# Mutating a minibinder against a Rhodobacterales phosphatase-like domain

The target is a Rhodobacterales protein annotated as containing the phosphatase-like domain of a beta-lactamase hydrolase-like protein.

Target sequence, possibly a single domain: MDYTQITDSYAVSGQITPDDIADLKARGFTTIICNRPDEEVADEVRAEPVRRAAEAAGLKFAEIPFSHAAFSFDLVDLQAQAMKADDGKVFAYCATGNRCTILWGLVQAKDGTRDTDDIIATAARQGYDLNRIRPQLESLAGS

Starting minibinder, 63 residues: QTEEEERRREEFEILLLALVVLYEDIRSGIAPPEAIEEFEERFESKGFDVEAFRRYLEELMSQ

Modelled complex:
């Protein structure tokens, strides 16, 4: 399956199916994060069927839906907790990977793991433009 | 007062980030273009300056 590696430990993609879980496990991912609201997808690819496949394969699964209608900075804390559930690789999916990459950047800023320019450059190398959220990255980094 | 100003600033930043997501969703075919009008109403209903909204939207569309 196709996905984008943002860092050595964090990858993003558009929508996946339960059948994709075996490949993700074989590639060494230990945690799957769903950032896509169920309202956007057909029943067979809602979070619950994907969660069942992930947990049956021994992977951790977190549902942290993120949309223009349902963003708050609380999602950053939830995403960070899911990303730190173990020391393994994290795979996050939404419609295109963009929301997953935004949340990744916000987590880095809040944790102080990367500075704002590094966050933006890292995402840009992989085709995701986080320049538009520089103010929010800076706000979290200065907190 | 200062805490209230900071809370309002945070709320404004949340809305601007949500607008960035909406714009990308529209470009990707996930959200309809009409969602922009609903978002403007939401922005205004929270008491923020509609001119600030239009300015940020124009910046996003100029790319």
């Amino acid at each position: 399956m196709d996905y984008t590696q943002i860092t050595d430990s964090y990858a993003v993609s558009g929508q996946i199916t339960p059948d994709d879980i075996a490949d993700l496990k074989a590639r060494g991912f230990t945690t799957i994060i769903c950032n896509r609201p169920d309202e956007e997808v057909a029943d067979e690819v809602r979070a619950e069927p994907v969660r069942r496949a992930a947990e049956a394969a021994g992977l951790k699964f977190a549902e942290i839906p993120f949309s223009h209608a349902a963003f708050s900075f609380d999602l950053v804390d939830l995403q960070a907790q899911a990303m730190k559930a173990d020391d393994g690789k994290v795979f996050a999916y939404c419609a295109t990977g963009n929301r997953c990459t935004i949340l990744w950047g916000l987590v880095q800023a809040k944790d102080g793991t990367r500075d704002t320019d590094d966050i933006i450059a890292t995402a840009a190398r992989q085709g995701y433009d986080l320049n538009r959220i520089r103010p929010q990255l800076e706000s979290l980094a200065g907190s | 007062q200062t805490e209230e100003e900071e809370r309002r600033r945070e709320e404004f930043e949340i809305l601007l980030l949500a607008l960035v997501v909406l714009y990308e969703d529209i470009r990707s075919g996930i959200a309809p273009p009409e969602a922009i009008e609903e978002f403007e109403e939401r922005f205004e209903s929270k008491g923020f300056d509609v001119e600030a909204f239009r300015r940020y939207l124009e910046e996003l569309m100029s790319q």

The target site has a hydrophobic center (Phe66, Phe71, Phe73, Ile102, Leu106, Ile133) bordered by polar and charged residues, including Glu40, His68, Asn98, Arg99, Arg132 and Gln136. The binder lays its first helix across this surface, with further contacts from its loops and other two helices. All structures and binding changes here come from computational modelling, and none is measured. The starting design is the first lead.

## 1. E13N/D25S/R27K/R42K

Predicted outcome for E13N/D25S/R27K/R42K: loss of affinity. Binder Asn13 keeps only a backbone hydrogen bond to target Gln136, and Ser25 gives up the salt bridge to target Arg99. In helix 2, Lys42 lacks arginine's hydrogen bond to the target backbone at His68, while position 27 stays off the interface. The lost polar links probably explain the decline, though their shares cannot be separated.

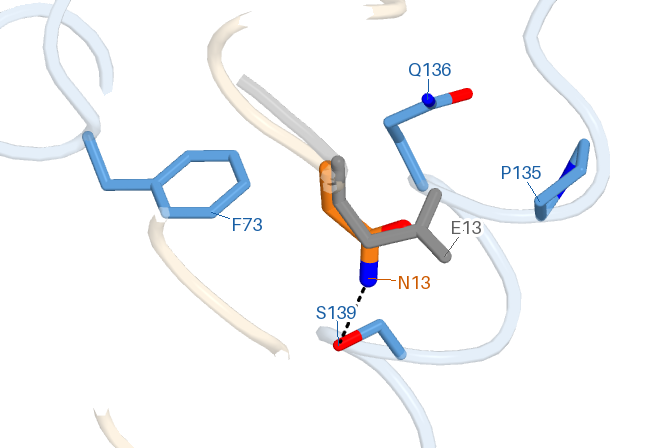
E13N near target Phe73, Gln136 and Ser139, with the old side chain gray, the new one orange and target residues blue. In every panel, a dashed line is a polar contact in that particular model; the text follows the consensus of the predictions, so the two can differ.

## 2. L17I/E24D

The L17I/E24D mutant is a keeper, predicted to bind better. Midway along helix 1, Ile17 retains target Phe71, Leu106 and Gln136 but trades Phe66, Ile102 and Ile133 for Phe73. Where binder Glu24 only grazes target Asn98, the shorter Asp24 rests against it and forms a salt bridge with target Arg132. Either mutation may drive the gain, which comes despite binder Glu13 losing its backbone hydrogen bond. This becomes the current lead.

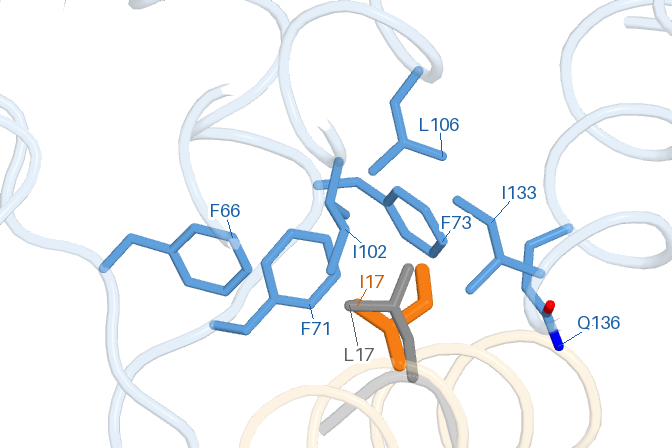
L17I among target Phe66, Phe71, Phe73, Ile102, Leu106 and Ile133.

## 3. E11A/E13N

E11A/E13N appears inconsequential for predicted binding. Binder position 11 has no stable target contact either way. Asn13, like the glutamate, lies against target Phe73 and hydrogen-bonds to Gln136, suggesting that a neutral amide can do this job. The current lead stays.

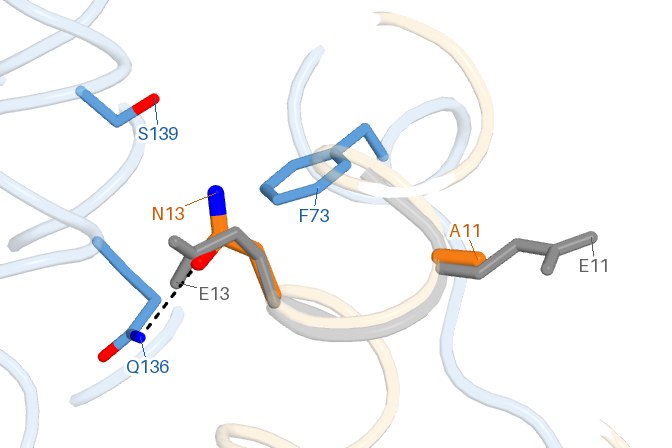
E13N and E11A with target Phe73, Gln136 and Ser139.

## 4. A18V/V20A/D24A/R42N

Modelled binding of A18V/V20A/D24A/R42N is far weaker than the current lead's. Binder Val18 contacts target Ala70 instead of His68. The small Ala20 hardly reaches target Arg132 and Ile133, which valine covers, and Ala24 cannot form the salt bridge. Binder Asn42 also loses the bond to target His68, so the cost is plausibly spread across packing and polar contacts.

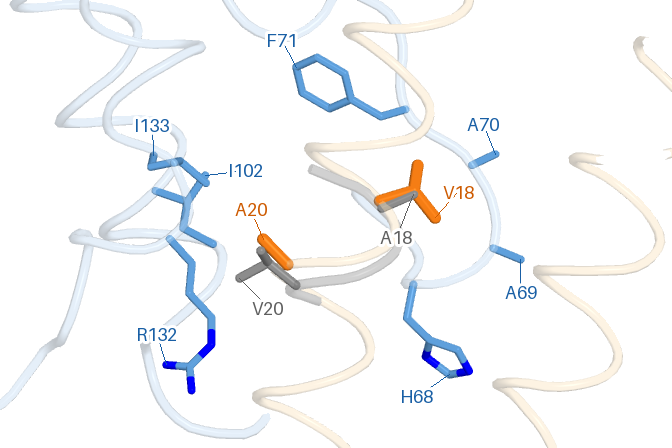
V20A and A18V with target His68, Ala70, Arg132 and Ile133.

## 5. E13Q/I14L/Y23K/R42N

For E13Q/I14L/Y23K/R42N, the prediction is a large loss of affinity. Binder Gln13 keeps its bond to target Gln136 but leaves Phe73, while Leu14 retains isoleucine's partners. Likelier causes are binder Lys23, which brings positive charge close to target Arg132, and Asn42, which again fails to reach the target backbone.

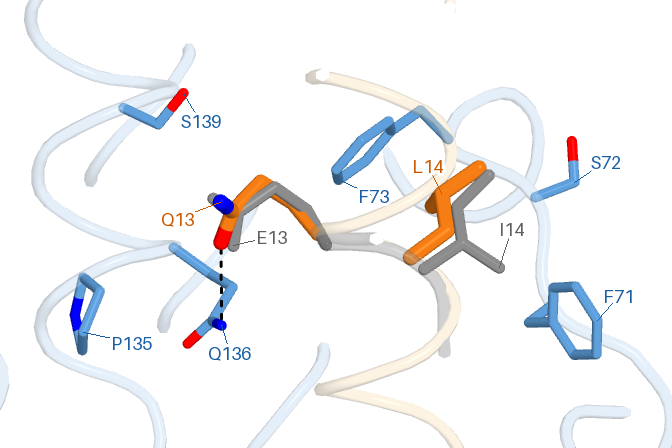
I14L and E13Q beside target Phe71, Ser72, Phe73 and Gln136.

## 6. L22S/D24N

The L22S/D24N mutant is dropped, with weaker computed binding. Binder Ser22 still meets target His68 but offers less nonpolar surface than leucine. Binder Asn24 hydrogen-bonds to target Asn98 and loses the Arg132 salt bridge. Asparagine is close to aspartate in size, so charge may matter here, although the serine could share the blame.

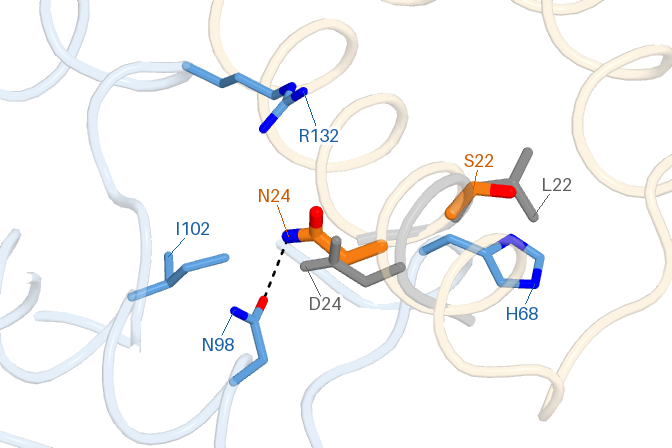
D24N and L22S with target His68, Asn98 and Arg132.

## 7. A18P/F39W

A18P/F39W appears highly detrimental to predicted binding. Binder Pro18 adds contact with target Phe71, and Trp39 in helix 2 gains a hydrogen bond to the target's His68 backbone. However, binder Glu10 and Glu13 leave target Phe73, and the bond to Gln136 disappears. Proline lacks the amide hydrogen a helix uses, so it may distort helix 1.

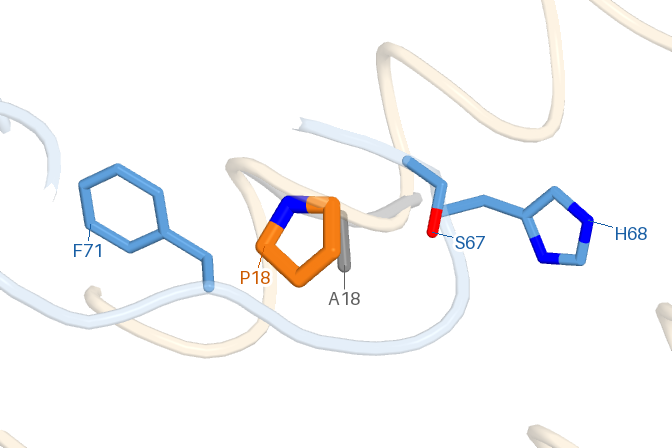
A18P beside target Ser67, His68 and Phe71.

## 8. E10Y/L22Q/D24E/R42N

Against the current lead, E10Y/L22Q/D24E/R42N is expected to bind much more weakly. Binder Tyr10 stays on target Phe73, Gln22 adds a hydrogen bond to target His68, and Glu24 preserves the salt bridge. The evident loss is binder Arg42's bond to the target backbone, but the contacts do not fully explain so large a drop.

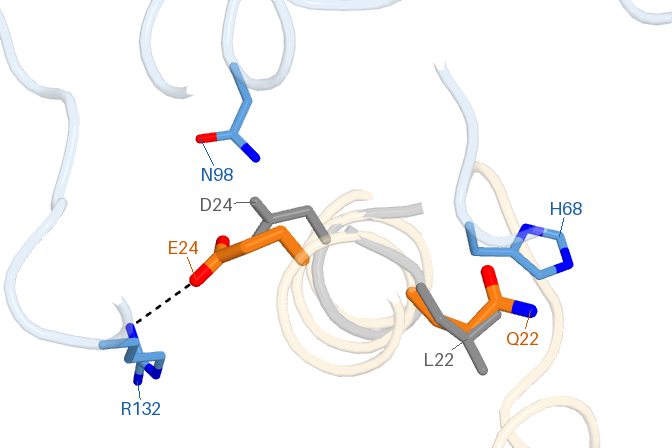
D24E and L22Q with target His68, Asn98 and Arg132.

## 9. L16Y/V20I/L22K/F39L

Predicted outcome for L16Y/V20I/L22K/F39L: a steep loss of affinity. Binder Tyr16 gains a hydrogen bond to the target's Arg132 backbone, Lys22 gains one to target His68, and Leu39 settles against that histidine. Meanwhile, binder position 20 loses target Ile133 and binder Ile17 loses target Leu106. New bonds at the rim apparently cannot offset poorer central packing.

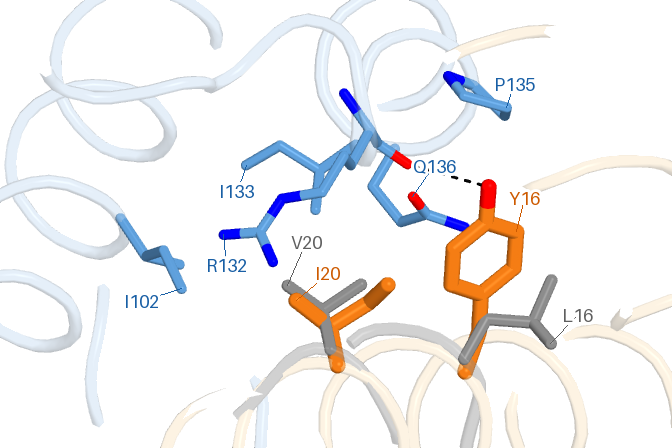
V20I and L16Y near target Arg132, Ile133, Pro135 and Gln136.

## 10. L16N/A18P/D25P/L60E

The L16N/A18P/D25P/L60E mutant is set aside, with far worse predicted binding. It has no reliable placement on the target, so its contacts are unknown. Two prolines probably disrupt helix 1, at positions that otherwise meet target His68 and Arg99. The binder also exchanges two leucines for polar residues, including Leu60, which lies against target Arg132 in the current lead.

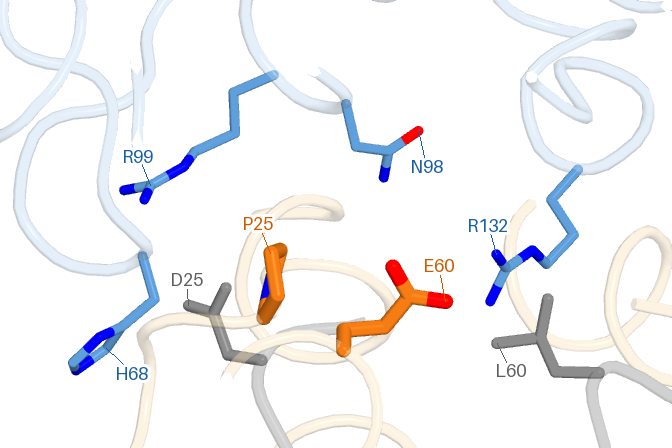
D25P and L60E with target His68, Arg99 and Arg132.

## 11. V20W/F39T

V20W/F39T appears very damaging to modelled binding. Binder Trp20 touches target Arg132 but loses Ile133, and both the Asp24 salt bridge and the Glu13 hydrogen bond from the binder vanish. Binder Thr39, like phenylalanine, only skims target His68. The bulky indole is the likelier culprit, perhaps pushing nearby partners apart.

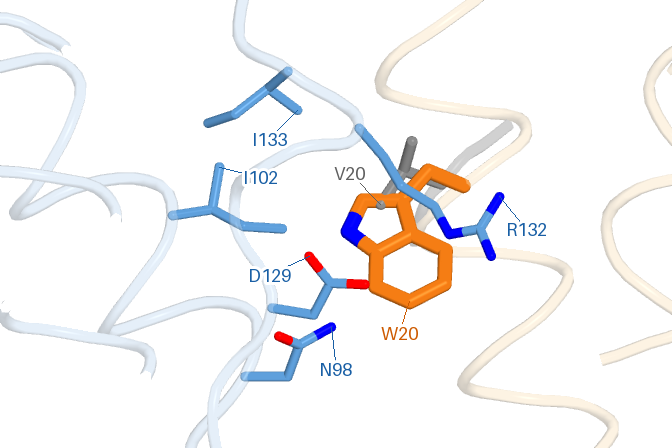
V20W among target Asn98, Ile102, Arg132 and Ile133.

## 12. E13Y/L22Y/D24L/D25M

Computed binding of E13Y/L22Y/D24L/D25M falls far below the current lead's. No dependable bound arrangement emerges, so any explanation is tentative. The mutations remove the acidic partners of target Gln136, Arg132 and Arg99 and enlarge the residue facing His68, which may suit this polar rim poorly.

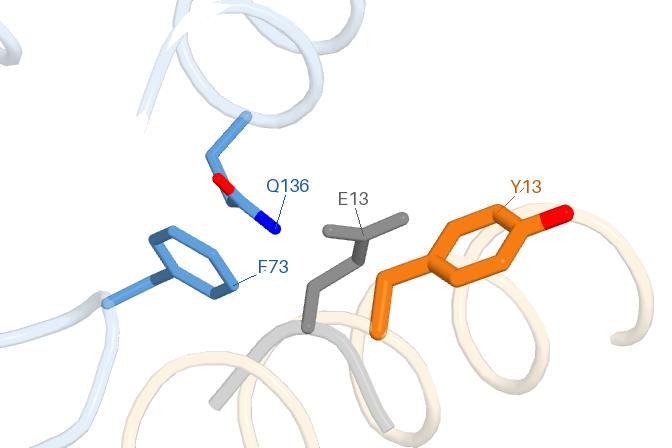
E13Y, overlaid on the current lead's pose, near target Phe73 and Gln136.

## 13. D24G/R42E

For D24G/R42E, the prediction is a loss of affinity. Neither new residue holds a target contact, so the links from these positions to target Asn98, Arg132 and His68 are gone. Glycine may also loosen the helix.

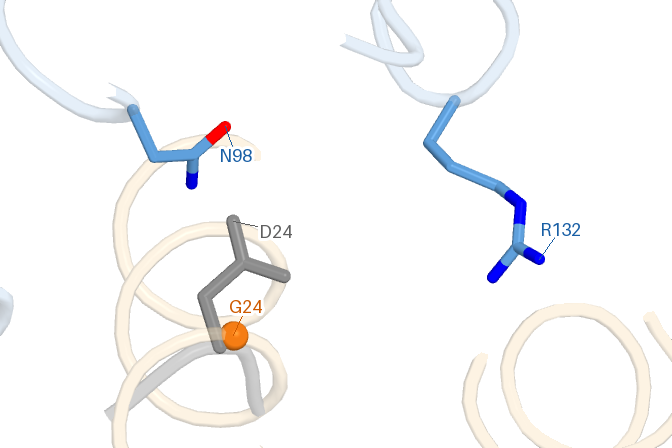
D24G beside target Asn98 and Arg132.

## 14. D24E/F39Y

The D24E/F39Y mutant is predicted to bind worse and is discarded. Binder Tyr39 remains marginal at target His68. Binder Glu24 still meets target Asn98 but misses the Arg132 salt bridge. Glutamate makes that bridge in mutant 8 and lacks it in the starting design, suggesting that the longer side chain pairs less dependably.

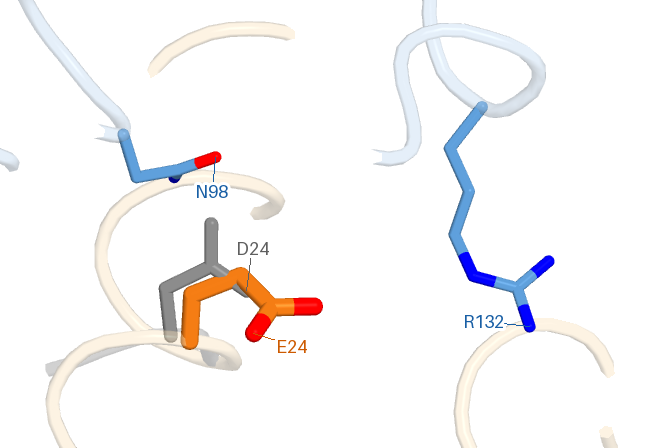
D24E with target Asn98 and Arg132.

## 15. R9E/E13N/L16M/D25S

R9E/E13N/L16M/D25S appears beneficial to predicted binding. Binder Asn13 keeps its hydrogen bond to target Gln136 and adds one to Ser139, while Glu9 and Met16 only brush the target. Binder Ser25 gives up the salt bridge to target Arg99 but removes a negative charge near target Glu40, which binder Ile30 now contacts. Binder Asp24 slips off target Asn98.

The added bond and reduced repulsion may explain the gain. Yet E13N and D25S both occur in mutant 1, and E13N in mutant 3, without improvement, so context seems to matter. All four mutations pass into the current lead.

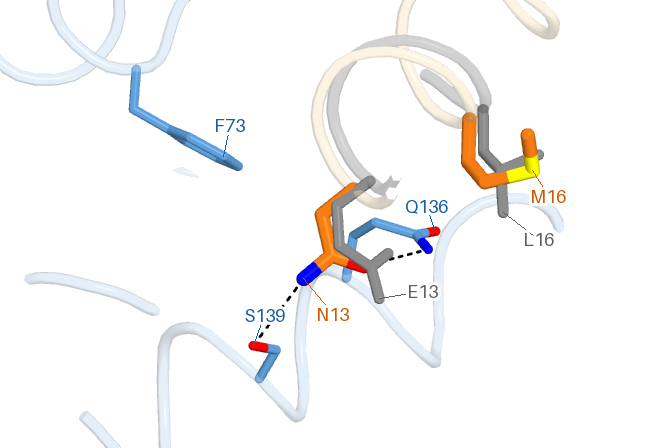
E13N and L16M near target Phe73, Gln136 and Ser139.

## 16. E9Q/M16K/L60M/Q63E

Modelled binding of E9Q/M16K/L60M/Q63E is much weaker than the current lead's. Binder Gln9 is off the interface, and Met60 stays on target Arg132. Binder Lys16 bonds to that arginine's backbone, and Glu63 forms a salt bridge with it while Asp24 loses its own. The exchange may be a poor one because Glu63 also sits near the target's negative Asp129.

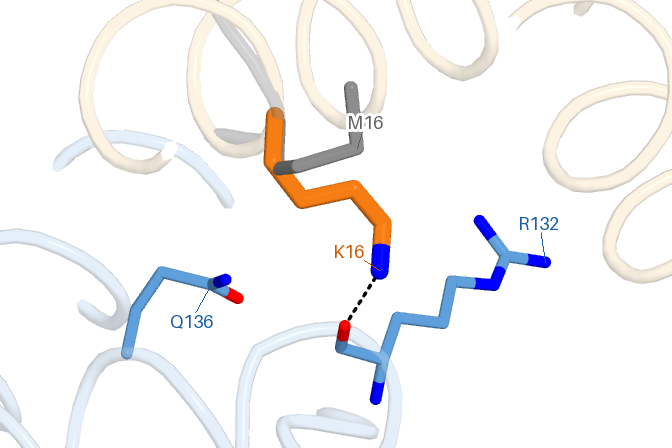
M16K beside target Arg132 and Gln136.

## 17. E6R/A18R

Predicted outcome for E6R/A18R: essentially unchanged affinity. Binder position 6 makes no lasting contact. Binder Arg18 keeps target His68 and reaches Phe71, hydrogen-bonding to its backbone. In return, binder Arg42 loses its hydrogen bond and Ile30 leaves target Ala95. These changes may cancel, and neither mutation is kept.

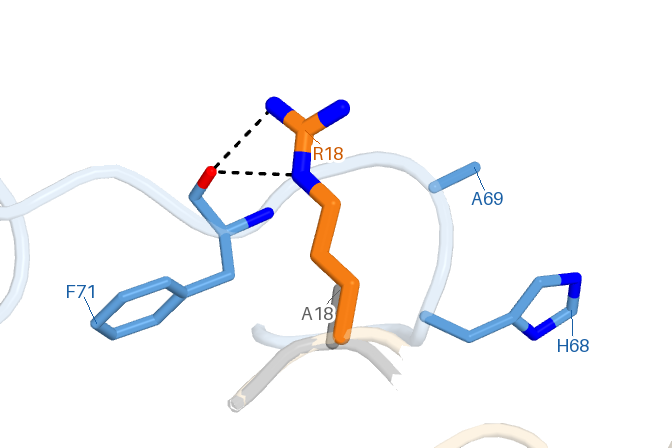
A18R near target His68, Ala69 and Phe71.

## 18. I17S/A18I/L22H/A31G

The I17S/A18I/L22H/A31G mutant is rejected, with far poorer computed binding. Its position on the target is too uncertain to assign contacts. Binder Ser17 removes a nonpolar side chain from the target's hydrophobic center, a plausible cause, while the other mutations all alter neighbors of target His68.

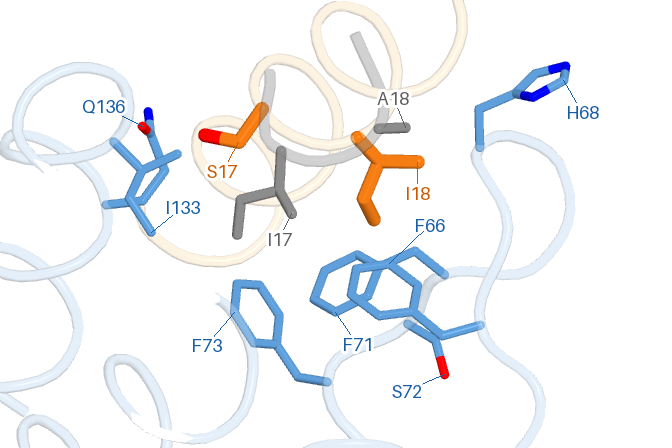
I17S and A18I, overlaid on the current lead's pose, with target His68, Phe71 and Phe73.

## 19. I14M/A31L/R42S/L60H

I14M/A31L/R42S/L60H appears detrimental to predicted binding. Binder Met14 keeps target Phe71, Ser72 and Phe73, and the binder's loop residue Leu31 gains packing against target His68. The decline may instead come from Ser42 losing the bond to the target backbone, or from His60 in helix 3 exchanging target Arg132 for Pro135.

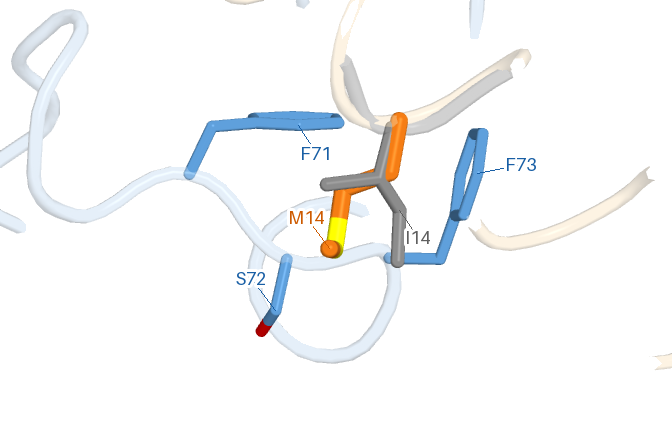
I14M against target Phe71, Ser72 and Phe73.

## The final design and what the target favors

Mutant 15 is the best overall. It carries R9E/E13N/L16M/L17I/E24D/D25S and is predicted to bind far better than the start, through a confidently modelled interface.

Final sequence: QTEEEERREEEFNILMIALVVLYDSIRSGIAPPEAIEEFEERFESKGFDVEAFRRYLEELMSQ

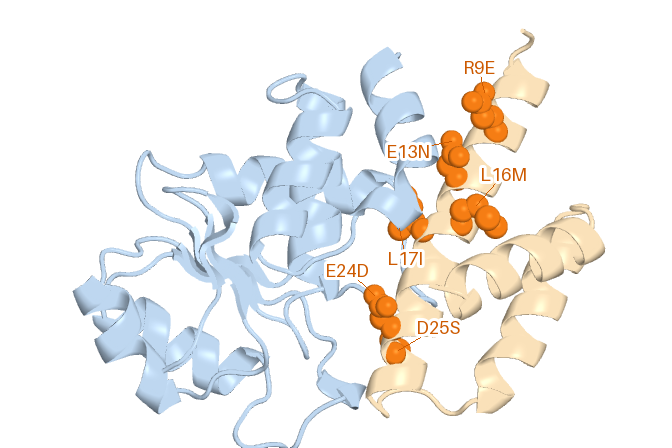
The final complex, with the target pale blue, the binder pale orange and side chains changed from the start as orange spheres.

The predictions favor an intact first helix with a compact aliphatic face. Binder Ile14 and Ile17 cover target Phe71 and Phe73, Val20 meets target Arg132 and Ile133, and binder Ala18, Val21 and Leu22 gather around target His68. Mutants with smaller or larger residues at position 20 fare badly, whereas position 18 can accommodate arginine.

At the rim, they favor a hydrogen-bonding side chain at binder position 13 for target Gln136 and Ser139, and aspartate at 24 for target Arg132. Helix 3 supports that arginine through Leu60 packing and a hydrogen bond from Tyr56 to its backbone. Arginine is preferred at binder position 42, where it reaches the target's His68 backbone, and every mutant replacing it does worse. Position 25 can do without its charge.

The predictions disfavor prolines in helix 1, a small polar residue at 17, and new like charges beside target Arg132 or Asp129. Because every mutant combines mutations, these preferences are inferences. Overall, extra rim contacts seem worth having only when the central packing and existing polar links survive.